# Reshaping a minibinder for a Bacteroidota cation-binding protein

The target is a cation-binding protein from Bacteroidota, or possibly one domain of it. Its site is a largely helical surface, mixing greasy patches with many positive side chains.

Target sequence: MAIKRNPSLQEYSKDHHQALLLCWKIQVGFSKGIAAERIKAYSDWFYENHILEHFQLEEKYMFPVLGNENKLVIQALEEHKILLALFTDTTQIETSLKQIQTLLKSHIRFEEQILFNEIQNAATPEELEKIAQFHSDKKYKDNLNDVFWR

The starting binder has 77 residues: MPSRARRRILRLLRMARRIRRRQRRAGGGDAEEIAEELEELVELREEFLEDDELYKNLTDEEYELYEEFRDVFWDII

The predicted pose of the binder on its target:
Amino acid sequence: MAIKRNPSLQEYSKDHHQALLLCWKIQVGFSKGIAAERIKAYSDWFYENHILEHFQLEEKYMFPVLGNENKLVIQALEEHKILLALFTDTTQIETSLKQIQTLLKSHIRFEEQILFNEIQNAATPEELEKIAQFHSDKKYKDNLNDVFWR
Amino acid sequence: MPSRARRRILRLLRMARRIRRRQRRAGGGDAEEIAEELEELVELREEFLEDDELYKNLTDEEYELYEEFRDVFWDII
């Protein structure tokens, strides 16, 4: 049964769309034999400009709706921790990029299909207002300096 | 009369299902043709989601259809 995304969470779901595109770009880059350093440069830009803030907003405004002892929040926090370590790894670039692709995809699926549904059902109107208030309204602008996935 | 949103989502869903069928065939399909079709699908999905007024105003039924597309998309990407 599909559950409509609450308007207060829609911008966070749009962030997830761009993260799925990152996963696809990584996959395509490797399938085309693109040097891992080029893929890493894009991944670093995406981490610094989108992923870090996205995770921080979730941790500050969304996860507290369910609380830190909630098992879904514990899972999300652990996956955030692992992903941030992968994004910042400079020693095993190819391995880390492939692990990002797999884990970030499954993490987004978990959030969209399970966690966000639970959060929007439990949140008070005041919590929903805070969640929406602190997300930027600006439109996503992709980094087109090296479009290796084309 | 289906809305513009519904028509765009149905196009996305049909493309995604076709790609999934090609990926699942025994012996595989033409890998390069499948990759080109997937790239086109990703671009169309991006265009749909960049239309903020359209996405934010999806009816419940349109959102259910979008969720169906998203499930298939997750299988093929």

Nothing here is measured: every structure is predicted, and every judgment of binding is drawn from those predictions.

Initially, the binder's second helix lies along target His17, Leu21 and Trp24, while its fourth reaches target Leu20, Ile108, Arg109 and the N-terminus. Each trial makes replacements in the working design, the best binder so far, and is compared with it.

## 1. Tyr63Thr + Ile77Arg

Binder Tyr63, in helix 4, rests against target Ile3 and Lys4, and the terminal Ile77 against target Trp24 and Lys105. What happens when one shrinks and the other gains a charge?

The model finds binding less likely and cannot place the variant reliably. Lost nonpolar surface or repulsion from target Lys105 could be responsible. The starting binder stays.

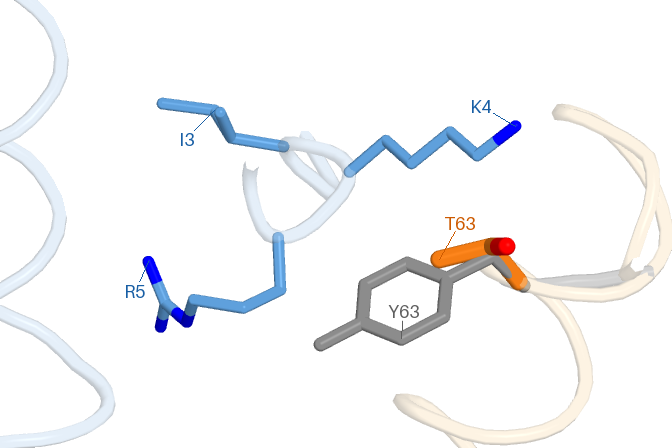
Tyr63Thr is overlaid on the earlier pose near target Ile3, Lys4 and Arg5, with the old side chain gray, the new one orange and target residues blue. These views use one predicted model apiece and draw its polar contacts as dashes; a bond that most other predictions lack is treated as absent in the text.

## 2. Ala26Gly + Lys56Asp

Binder Ala26, in a loop, has no lasting target contact, and Lys56, in helix 3, only grazes target Gln10 and Glu11. What do a more flexible loop and a reversed charge bring?

This pair is more likely to bind, by the model, and enters the working design. Gly26 makes no steady contact, Asp56 brushes target Gln10, and binder Leu58 loses its backbone hydrogen bond to target Lys4. Extra negative charge may suit this positive site, but neither replacement can be credited alone.

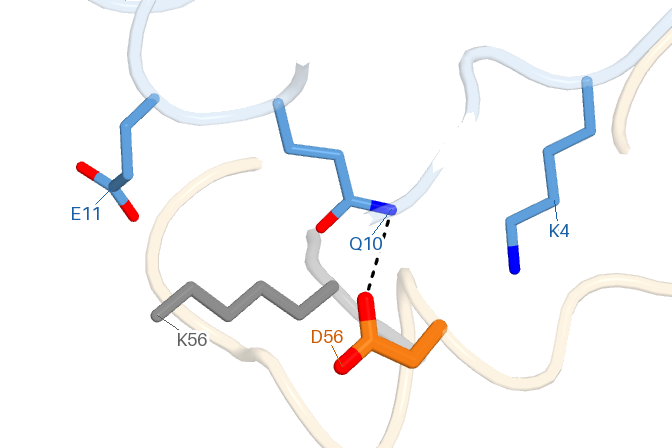
Lys56Asp appears with target Lys4, Gln10 and Glu11.

## 3. Tyr55Asp

Binder Tyr55, in helix 3, holds no steady contact with the target. How does an acid fare there?

Predicted binding becomes less likely, with no dependable pose, so Tyr55 stays. The ring may support the binder's own structure, or this spot may be too sheltered for a charge.

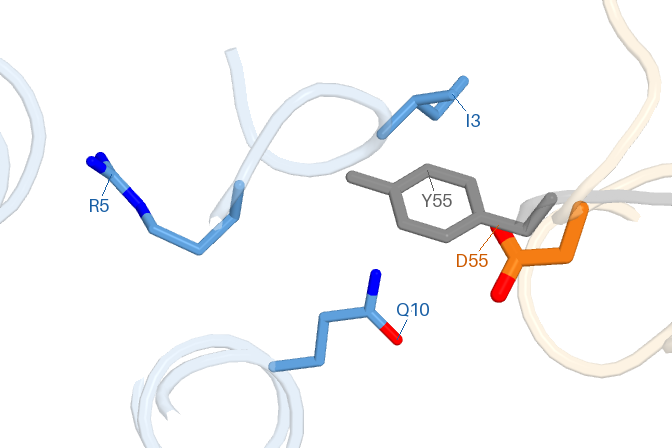
Tyr55Asp is shown with target Ile3, Arg5 and Gln10.

## 4. Leu38Lys

Binder Leu38, in helix 2, now just brushes target Trp24. What does lysine do beside that ring?

It makes binding less likely, by the model, and leaves the pose uncertain. A charged tip is probably a poor substitute for leucine at this greasy edge. Leu38 is kept.

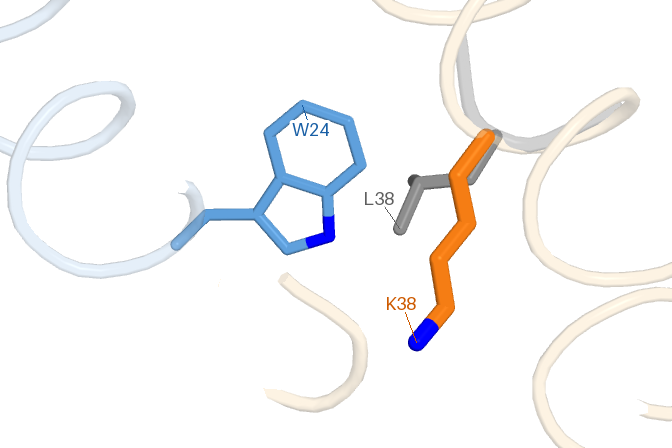
Leu38Lys is overlaid on the earlier pose beside target Trp24.

## 5. Leu38Phe

And if that same leucine, lightly touching target Trp24, becomes aromatic?

The model rates this variant less likely to bind, and Leu38 remains. Phe38 does settle against target Trp24, but binder Ile77 trades its contact with that ring for target Lys105, and binder Arg70 loses its salt bridge to target Glu112. The larger side chain seems to gain one contact at the expense of others.

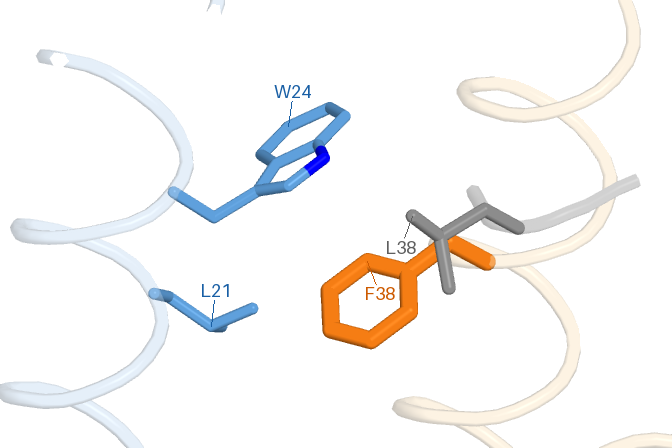
Leu38Phe sits near target Leu21 and Trp24.

## 6. Tyr55Phe

Binder Tyr55 still has no regular partner on the target. What changes if only its hydroxyl goes?

The binder becomes far more likely to bind, by the model, and Phe55 is carried forward. Its ring lies against target Lys14 and His17. Binder Leu58 regains its backbone bond to target Lys4, while binder Arg45 eases off target His17. Burying a polar group is costly, which may explain why phenylalanine outdoes both tyrosine and aspartate here.

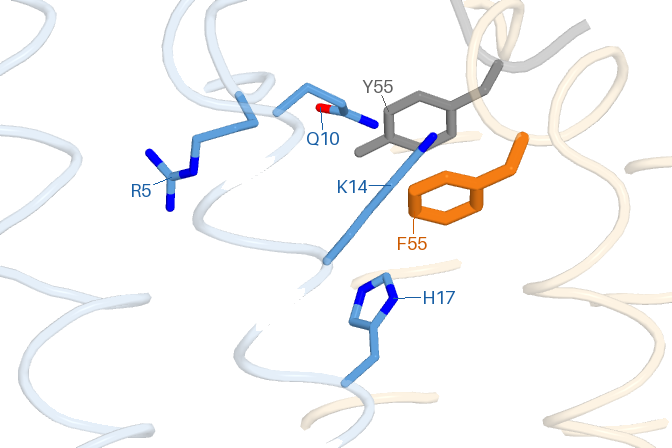
Tyr55Phe is shown among target Arg5, Gln10, Lys14 and His17.

## 7. Leu58Asp

Binder Leu58, in the loop before helix 4, bonds to target Lys4 through its backbone. Does its side chain matter?

With aspartate, the model considers binding far less likely and finds no trustworthy pose. Any residue offers a backbone, so the contact does not explain this; leucine may help hold the loop in shape. It stays.

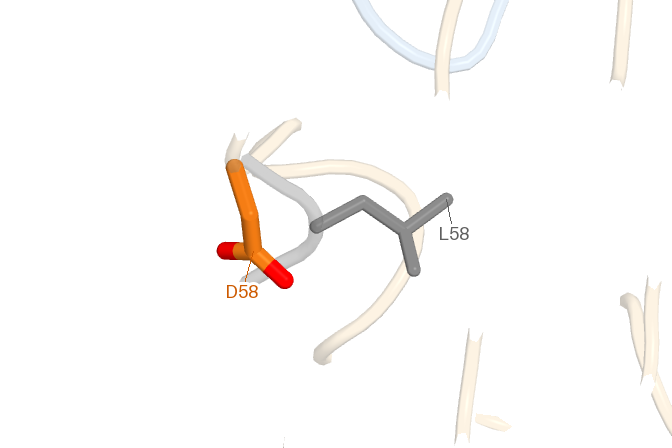
Leu58Asp has no target residue close enough to be drawn.

## 8. Asp71Tyr + Trp74Gln

In binder helix 4, Asp71 hydrogen-bonds to target Gln113. Trp74 covers target Leu20, Ile108, Arg109, Glu112 and Gln113, with a backbone bond to Lys105. What if the first becomes aromatic and the second smaller and polar?

Binding is far less likely in the prediction, and the pose is unresolved. Glutamine probably covers the greasy patch poorly, though losing Asp71 may also count. Neither replacement is kept.

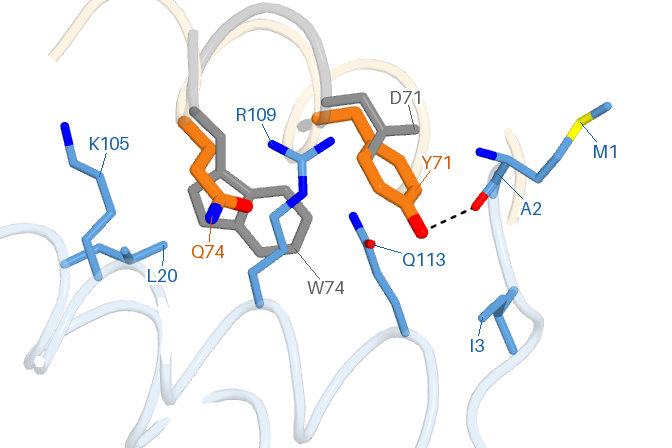
Trp74Gln and Asp71Tyr appear with target Met1, Ala2, Ile3, Leu20, Lys105, Arg109 and Gln113.

## 9. Asp71Asn + Trp74Leu + Ile77Tyr

Binder Asp71 and Trp74 have those same partners, and Ile77 leans on target Leu20 and Trp24, its backbone bonded to Lys105. How does the binder respond to an amide, a leucine and a terminal ring?

By the model, it is far less likely to bind, with no settled placement, and the set is dropped. Position 74 stays nonpolar, so shape or the lost acid may matter, but the three effects cannot be separated.

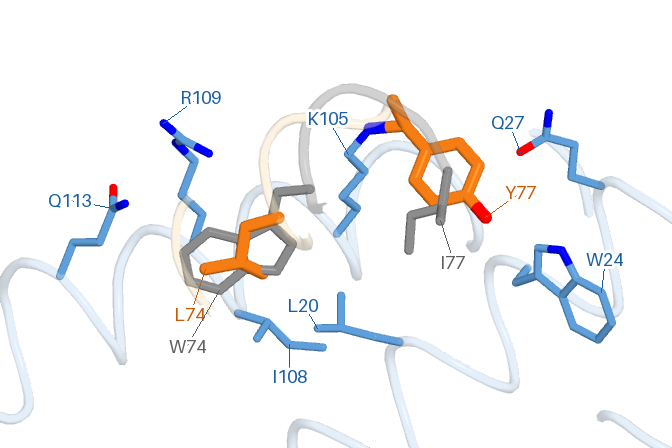
Trp74Leu and Ile77Tyr appear with target Leu20, Trp24, Gln27, Lys105, Ile108, Arg109 and Gln113.

## 10. Glu46Asp

Binder Glu46, in helix 2, lies against target Leu21. How much does one methylene matter?

The shorter acid leaves the design far less likely to bind, by the model, so Glu46 stays. Asp46 only skims target Gln18. Binder Glu39 moves from target Trp24 to Arg150, and binder Phe55 leaves target His17, although binder Val42 picks up Leu21. Glutamate's reach and stronger helix preference probably both help.

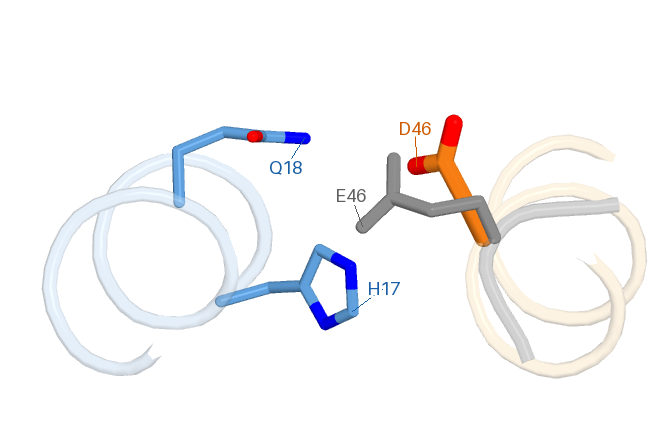
Glu46Asp is shown near target His17 and Gln18, with the old binder overlaid on the new pose.

## 11. Arg45Gln + Tyr63Glu + Asp71Ser

Binder Arg45, in helix 2, grazes target His17, Leu20 and Leu21. Binder Tyr63 rests on target Lys4, and Asp71 bonds to target Gln113. What comes of shortening all three?

The model judges the result less likely to bind, and the working design stands. In a shifted pose, Gln45 bonds to target His17 and meets Leu21, but Glu63 merely brushes target Gln10 and Ser71 has no steady partner. Binder Phe55 and Tyr66 lose contacts with target His17. These losses may outweigh the gains.

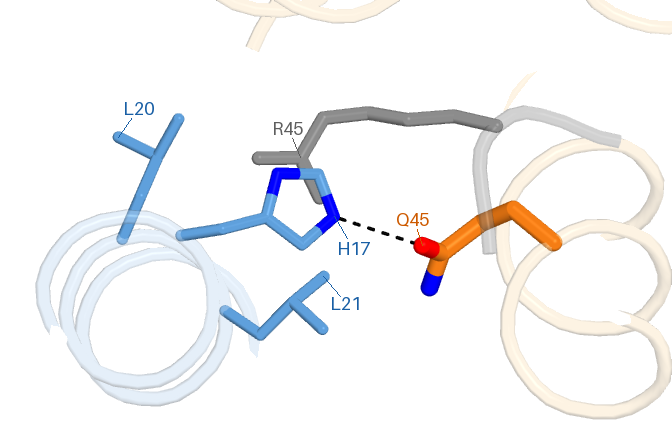
Arg45Gln is shown beside target His17, Leu20 and Leu21.

## 12. Leu49Val + Glu50Ser

In binder helix 2, Leu49 presses on target His17 and Glu50 makes a backbone bond to target Lys139. What do smaller residues do here?

They make the binder far less likely to bind, by the model, and are discarded. Val49 still meets target His17, but Ser50 hardly reaches Lys139. Binder Arg45 and Glu46 gain bonds to His17 as Phe55 and Tyr66 lose hold of it. Both new residues favor helices less, which may unsettle this stretch.

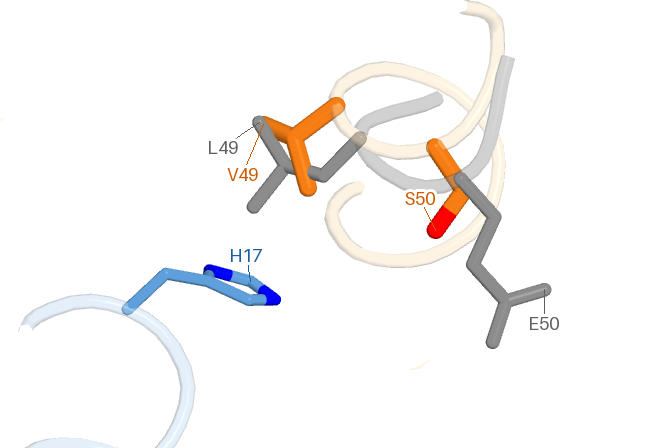
Glu50Ser and Leu49Val appear with target His17.

## 13. Asp60Trp

Binder Asp60, early in helix 4, forms a salt bridge with target Lys4. How does a large ring compare?

Modelled binding is far less likely, and no reliable pose emerges. Tryptophan cannot pair with the lysine's charge and may crowd the target's N-terminus. Asp60 is retained.

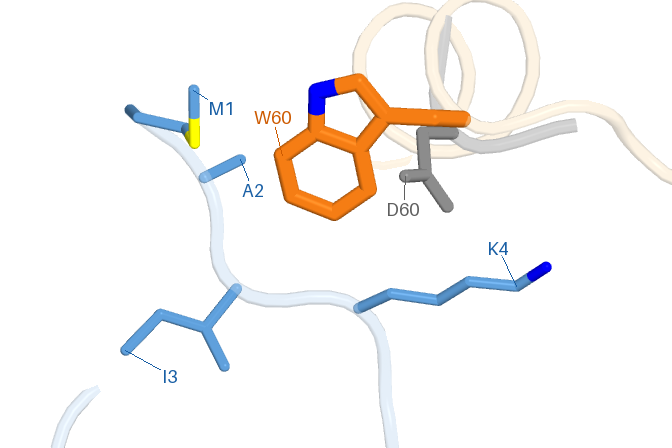
Asp60Trp is overlaid on the earlier pose near target Met1, Ala2, Ile3 and Lys4.

## 14. Arg45Met

Binder Arg45 still only skims target His17, Leu20 and Leu21. What about a long side chain without the charge?

This one is more likely to bind, by the model, and joins the working design. Met45 nestles against target His17 and Leu21, and the pose shifts. Binder Val42 reaches target Leu21 and binder Glu46 pairs with target Lys25, while binder Phe55 leaves target His17 and binder Asp56 loses a salt bridge to target Lys14. A flexible nonpolar chain probably suits this leucine-lined surface better than a positive charge.

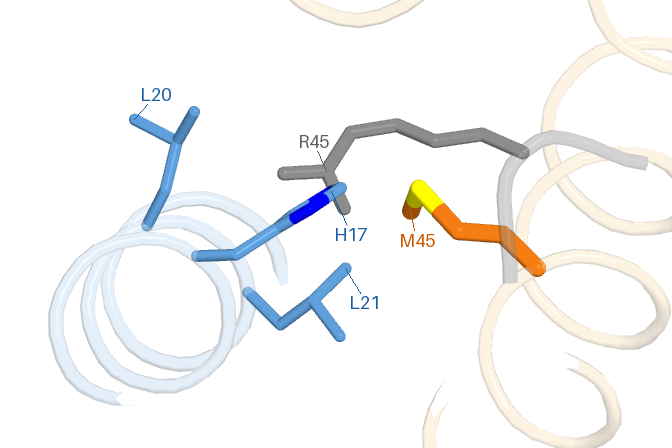
Arg45Met lies beside target His17, Leu20 and Leu21.

## 15. Tyr63Phe + Tyr66Phe + Trp74Met

Along binder helix 4, Tyr63 now touches target Gln10, Tyr66 rests on and bonds to target His17, and Trp74 covers target Leu20, Lys105, Ile108 and Arg109. What happens when all three lose their side-chain hydrogen-bond donors?

The model makes binding more likely, and all three are carried forward. Phe63 meets target Arg5, Gln10 and Lys14, and Phe66 stays on target His17. Met74 touches target Leu20 and Arg109, with a backbone bond to Lys105. Less polar surfaces may bury more easily, though no single replacement earns the credit. Evidently position 74 need not be tryptophan in this setting.

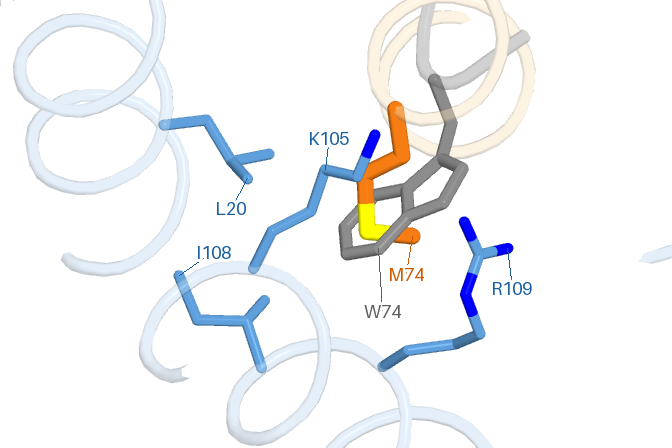
Trp74Met is shown with target Leu20, Lys105, Ile108 and Arg109.

## 16. Glu39Tyr + Phe66Ile + Phe73Arg

Binder Glu39, in helix 2, lies against target Trp24. In binder helix 4, Phe66 meets target His17 and Phe73 covers target Leu20 and Leu21. How do a ring, a branched chain and a positive charge fare in their places?

The variant is far less likely to bind, by the model, and its position is uncertain, so it is set aside. Arginine against two leucines is a plausible cause, but the other replacements may contribute.

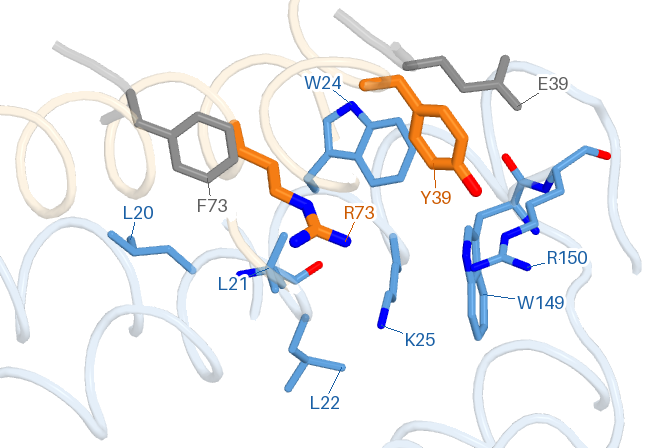
Phe73Arg and Glu39Tyr are overlaid on the earlier pose near target Leu20, Leu21, Leu22, Trp24, Lys25, Trp149 and Arg150.

## What the predictions favor

The best design comes from trial 15 and carries Ala26Gly + Arg45Met + Tyr55Phe + Lys56Asp + Tyr63Phe + Tyr66Phe + Trp74Met. By the model, it is far more likely to bind than the start, with a confidently predicted interface.

Final sequence: MPSRARRRILRLLRMARRIRRRQRRGGGGDAEEIAEELEELVELMEEFLEDDELFDNLTDEEFELFEEFRDVFMDII

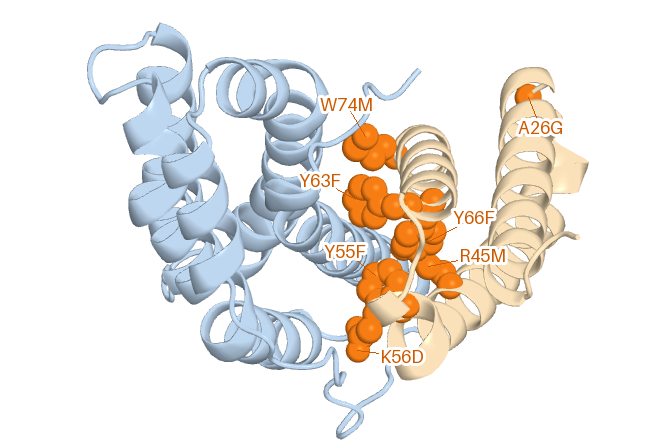
The final complex shows the target in pale blue and the binder in pale orange, with side chains that differ from the start as orange spheres.

The predictions favor a nonpolar center. Binder Leu38, Val42, Met45, Phe73, Met74 and Ile77 cover target Leu20, Leu21 and Trp24. Binder Leu49 and Phe66 meet target His17, while Phe55 and Phe63 lie against target Lys14. The clearest single gains come from a ring without a hydroxyl at 55 and a flexible, uncharged chain at 45.

Around that center, they favor acids facing positive target residues: binder Glu46 pairs with Lys25 and Arg150, Asp56 with Lys139, and Asp75 with Arg109. Binder Arg70 supplies the opposite pairing, with target Glu112.

They disfavor new charges at binder positions 38, 55 and 58, a bulkier ring at 38, a shorter acid at 46, and tryptophan in place of Asp60. Shrinking 49 and 50 together is also disfavored, and arginine at 73 or 77 is suspect, though never tested alone.